Biochemist: The target is bacterial hypoxanthine phosphoribosyltransferase.

Target sequence: MPEFIPFLEKNDIDKMVATVAQKISADYQDSEPVLIGVLKGAFIFISDLVRHLTIPVQLDFLCAASYGSGTASSGEIRLTKDVETDIRDKDVLVIEDIIDTGLTLDYIINHLKAFAPKTIKVCTLLDKRERRVSDIEVDYACYEVEKGFLVGYGLDYAENYRNLPEIYHLKL

Starting minibinder: GLEEVAEEAIRQGRKIYPDGELIKVKAILAREDRKVLVYVKFKVNGKPRAVYYEQEAKVENGELILLSELEFKFIVKLN

This is the structural model for those sequences.
């Protein structure tokens, strides 16, 4: 049986999300940014975040996955769902649940740049720097996590536990 | 140490992208996972291409000890 060690409670998460939402609302007060949620993990975070924002926004999503892993030299990251909103000359804010290595996000940001947005910035619920290998910059983070494997509030292990209302360290 | 792992990752990446111009390499030790993570970026026909590797490792007495071969994980095609 896996062990679930409480990490962030529902009220803590709500306060963190509200705080970050206030910063975003202030920074973009003269803009209508396009928020792009990275599925599947960010679906709960972005849902709560947008309801705390006090500015008009547009909302879209994308999904990236590693395709072909396990074959010899042929694995790569690809989009399984791309954005549909025209982001040319728009302020774009990419919303993630957790940034770990930053590789998926690096791919996403580079992909979005081809559409010539005005700006691209990054907001994450959890910023886990220990495994960070890419050059991405995190503009907004609700919480910095040093270590541990985390589930709940959209975060999964093998597609399980996303619906837990709180965040736990998972010990297997 | 980490430079040795990074140099091996570059060498393997050049087998994937023999004509690629090296833009960047970054190797880090993820102590909790007992792995070295390596990201190698090449410029190939004007576009960045990155290769990600992992290698099992630990630190004993301040020395990095490699416990496996460098393992290819995936590539990232950038625009």

Structural biologist: All the structures and binding outcomes we discuss are computed, not measured.

Biochemist: What does the binder replacement E32D do?

Structural biologist: It ranks far lower than the start. E32, in a binder loop, lies against target K147 and hydrogen-bonds to the backbone of G148, while its own backbone bonds to target E130. Aspartate keeps the charge but may be too short to bridge them. This candidate has no reliable pose to confirm that.

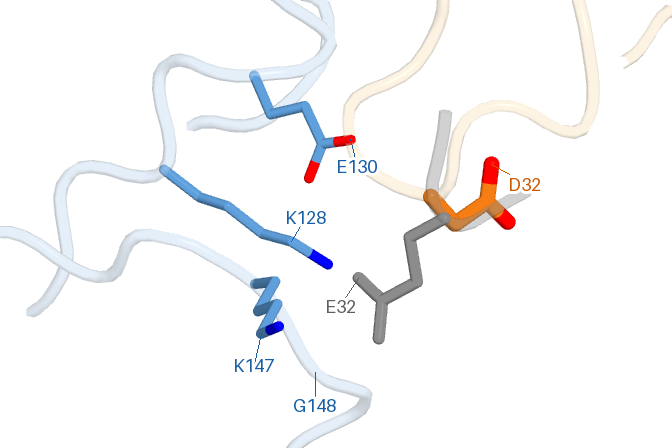
E32D laid onto the earlier pose, with the old side chain gray, the new one orange, and target K128, E130, K147 and G148 blue. In every panel, a dashed line is a polar contact in that particular model; the discussion ignores those that don't recur across predictions.

Biochemist: And K77M, in the binder's fifth strand?

Structural biologist: The predicted effect is negative. K77 rests against target E76 and forms a salt bridge with it. Methionine's placement is uncertain, but a neutral side chain cannot supply that charge pairing.

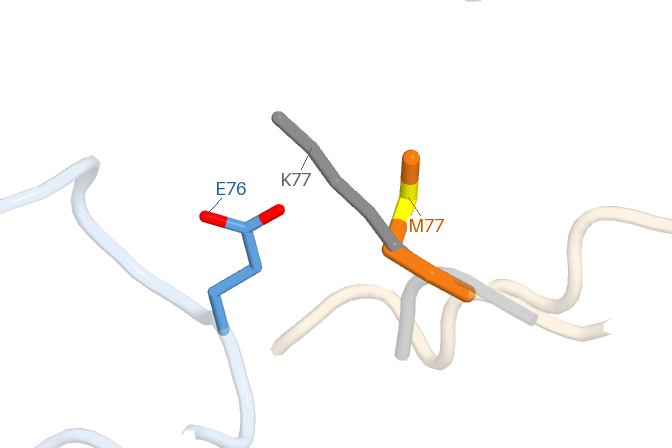
K77M beside target E76.

Biochemist: How about I28D, in the first strand?

Structural biologist: It is expected to hurt badly. I28 packs against target R131 and V133. No dependable pose emerges for aspartate, though I suspect an acid is unwelcome beside that valine and the target's acidic E130.

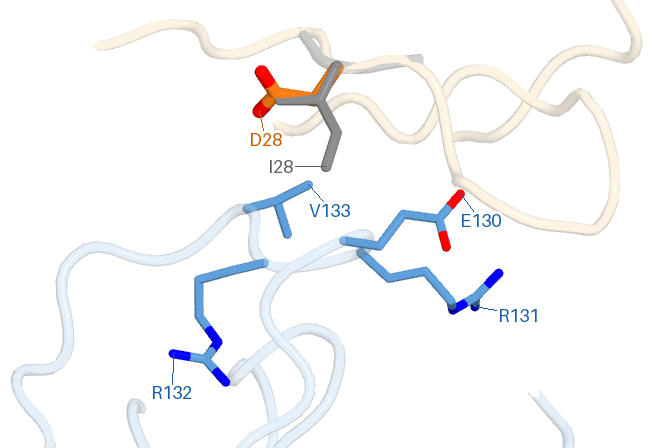
I28D laid onto the earlier pose, with target E130, R131, R132 and V133.

Biochemist: What happens with F72T?

Structural biologist: That candidate ranks lower. The ring of F72, on the fifth strand, covers target S73 and G75. Threonine probably covers less of these small residues, although its contacts are unresolved.

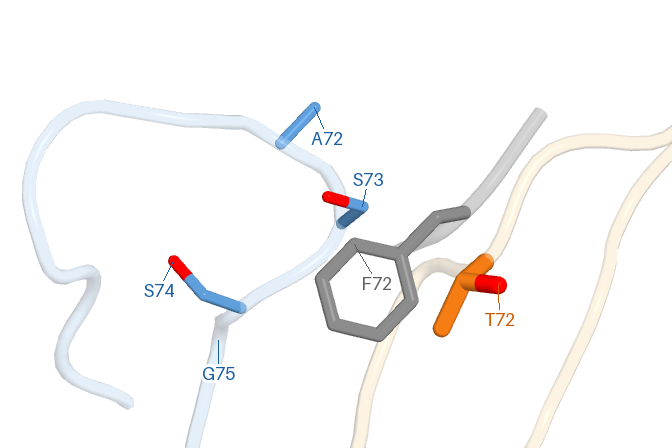
F72T with target A72, S73, S74 and G75.

Biochemist: Suppose we combine Y39R/Y52F?

Structural biologist: The predicted effect is strongly negative. These tyrosines, on the binder's second and third strands, both touch target L103; Y39 also meets V133 and hydrogen-bonds to D106. Arginine brings charge to a greasy patch and phenylalanine drops a hydroxyl, but the pose is uncertain and neither change is isolated.

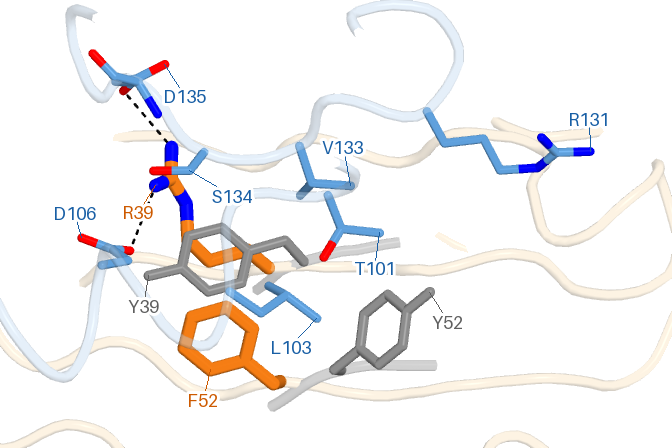
Y39R/Y52F with target residues including L103, D106, R131 and V133.

Biochemist: Where does F74K land?

Structural biologist: Far lower in the ranking. F74 projects from the fifth strand onto target G75, I77 and L103. Lysine cannot be placed with confidence, and burying its charge on this nonpolar surface would probably be costly.

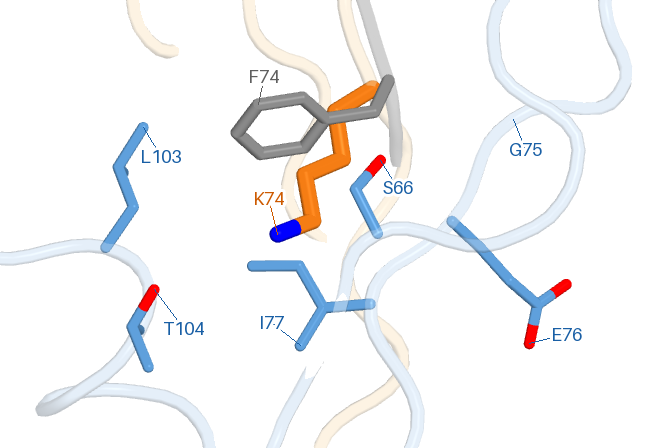
F74K laid onto the earlier pose, near target G75, I77 and L103.

Biochemist: And F74R?

Structural biologist: It too is expected to hurt greatly, again with no trustworthy pose. Arginine has a flat end but is still charged, so both results suggest this patch prefers a hydrophobic side chain.

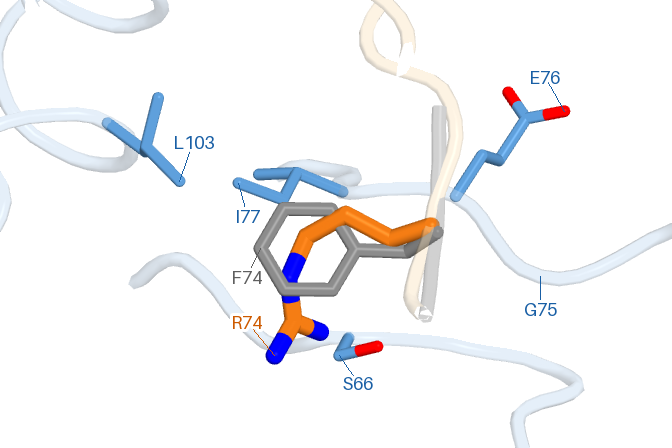
F74R laid onto the earlier pose, near target G75, I77 and L103.

Biochemist: What about K77F?

Structural biologist: It ranks lower, and the new contacts are uncertain. Like methionine, phenylalanine offers packing without charge, which suggests that the salt bridge to target E76 is what lysine contributes.

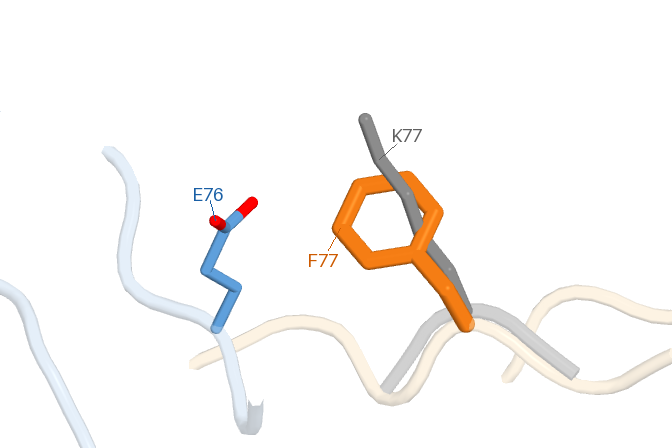
K77F beside target E76.

Biochemist: How does D33Q fare, in the binder loop?

Structural biologist: Its predicted effect is large and negative. D33 forms a salt bridge with target R131, which neutral glutamine cannot reproduce. That is a plausible cause, though the modelled complex is too uncertain to tell.

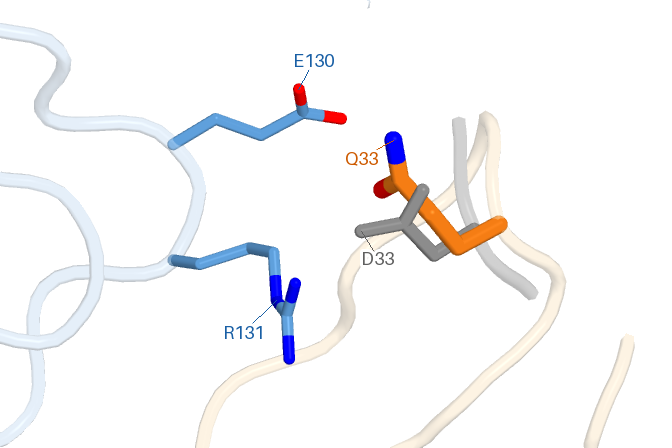
D33Q with target E130 and R131.

Biochemist: And R31D, in the same loop?

Structural biologist: It ranks higher and becomes the current lead. R31 only grazes target E130, whereas D31 packs against target R131, forms a salt bridge with it and bonds through its backbone to E130. Binder A30 also gains contact with both. The charge reversal seems to outweigh the costs: binder D33 loses its bridge to R131, E32 loses its bond to target G148, and binder D31 and K35 each sit near a like charge.

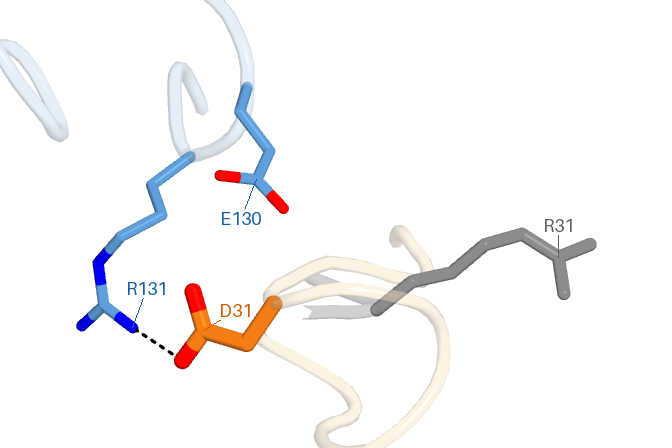
R31D with target E130 and R131.

Biochemist: What does A30N/Y52Q do on that background?

Structural biologist: The pair ranks far lower. In the current lead, A30 fits against target E130 and R131, while Y52 touches target L103 and V133 and hydrogen-bonds to R131. Asparagine may crowd the first site, or glutamine may underfill the second. With both changed and no credible pose, I cannot say which.

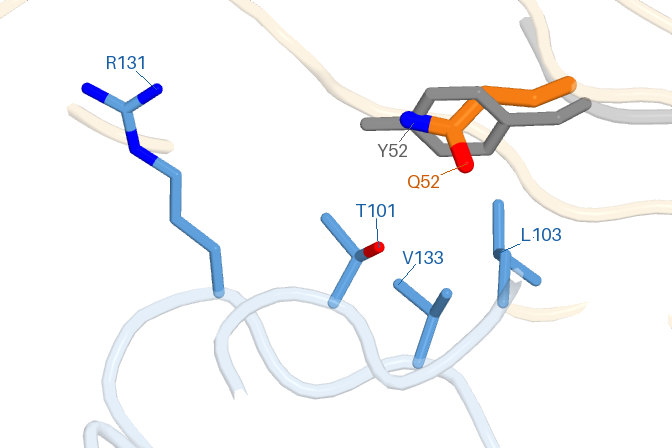
Y52Q with target T101, L103, R131 and V133.

Biochemist: What about Y39L?

Structural biologist: It is expected to help greatly, and joins R31D in the current lead. Leucine keeps the contacts with target L103 and V133 while giving up the hydrogen bond to D106. A compact aliphatic side chain may fit that hydrophobic pair better, although the contacts alone don't explain so large a gain.

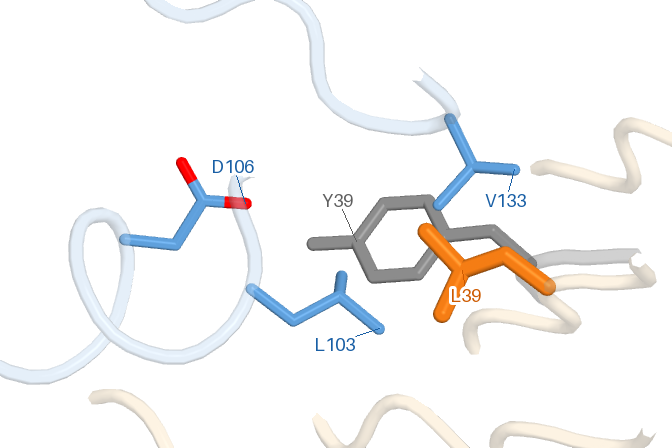
Y39L with target L103, D106 and V133.

Biochemist: How does I28E compare?

Structural biologist: It ranks far below the current lead. Isoleucine's packing against target R131 and V133 gives way to an uncertain pose. Since aspartate behaves similarly, negative charge looks a likelier problem than length.

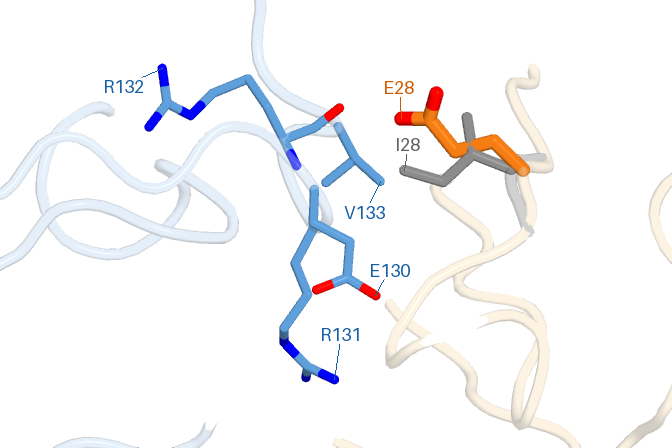
I28E laid onto the earlier pose, with target E130, R131, R132 and V133.

Biochemist: And L37S, on the second strand?

Structural biologist: That is expected to hurt. L37 leans on target R131, while serine only brushes R131 and V133. Binder Y52 gains contact with target T101, but D31 loses its salt bridge, so leucine may help hold the target's arginine in position.

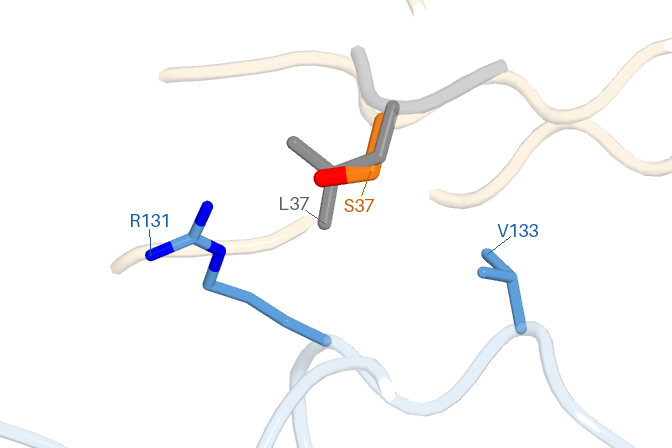
L37S with target R131 and V133.

Biochemist: What comes of I28K/A50L?

Structural biologist: The predicted effect is positive, and both enter the current lead. K28 retains contact with target V133 and adds hydrogen bonds to the backbone of E130 and R132, whose carbonyls should suit an amine better than an acid. On the third strand, A50 has no steady contact, whereas L50 lightly touches target L103 and D106. Binder Y52 also reaches target T101. Either replacement could contribute.

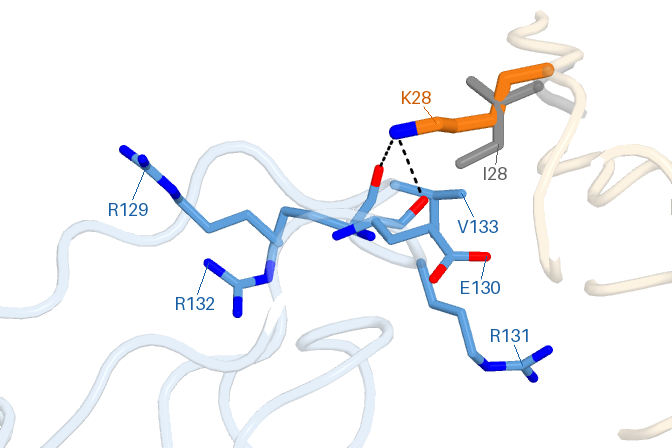
I28K with target R129, E130, R131, R132 and V133.

Biochemist: What about K26N, on the first strand?

Structural biologist: It ranks lower. K26 lies against target V133; asparagine trades that packing for a hydrogen bond to the valine's backbone, and binder I75 loses its packing against target E76. The new bond apparently doesn't repay those losses.

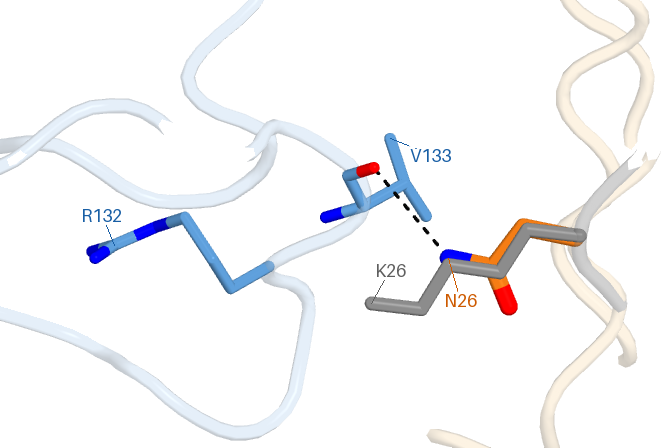
K26N with target R132 and V133.

Biochemist: How does F72T behave in the current lead?

Structural biologist: Its predicted effect is again negative. F72 covers target G75, whereas threonine just skims S74. Binder Y52 gains contact with target V133, but I75 stops packing against target E76, and binder K35 approaches the like-charged target R131. The broad ring seems useful in both backgrounds.

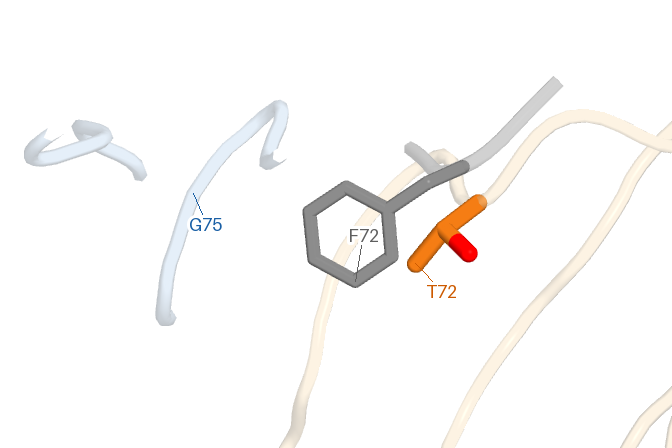
F72T beside target G75.

Biochemist: And S68G/I75V?

Structural biologist: The ranking is essentially unchanged, so the current lead stays. Binder loop position 68 makes no lasting target contact either way. On the fifth strand, valine, like isoleucine, touches target E76 and pairs backbone to backbone with G75 and I77. Both side chains suit a strand, which may explain the tolerance.

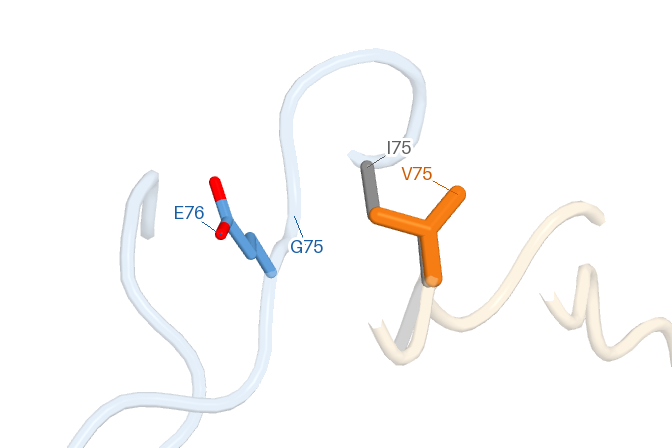
I75V with target G75 and E76.

Biochemist: Which candidate is best overall?

Structural biologist: The one carrying I28K/R31D/Y39L/A50L. It ranks far higher than the start, and its interface is predicted with confidence.

Its sequence: GLEEVAEEAIRQGRKIYPDGELIKVKAKLADEDRKVLVLVKFKVNGKPRLVYYEQEAKVENGELILLSELEFKFIVKLN

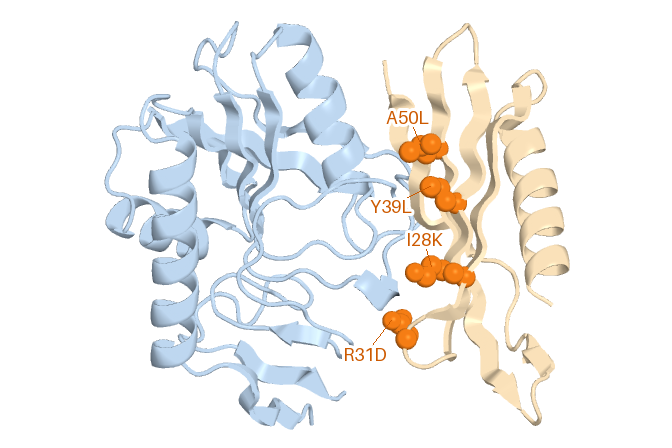
The whole final complex, with the target pale blue, the binder pale orange and the side chains that differ from the start as orange spheres.

Biochemist: So what does this target want from a binder?

Structural biologist: The predictions favor hydrophobic cover for target I77, L103 and V133, supplied by binder F74 and L39, with leucine preferred to tyrosine at 39. Alongside, they favor a strand that pairs with the target's backbone through position 75, where isoleucine or valine appears to serve, flanked by a ring at 72 and a lysine at 77 facing target E76.

Around target R131, they favor acidic partners, D31 and E54 in the best model, with packing from binder L37 and A30 and a hydrogen bond from Y52. Binder E32 and D33 are preferred to the alternatives seen in the starting design. Near target V133, they favor lysine at binder position 26, and also at 28 when accompanied by L50.

They disfavor acids at binder position 28, positive charge at 74, neutral side chains at 77, and small polar residues in place of the packing at 26, 37 or 72.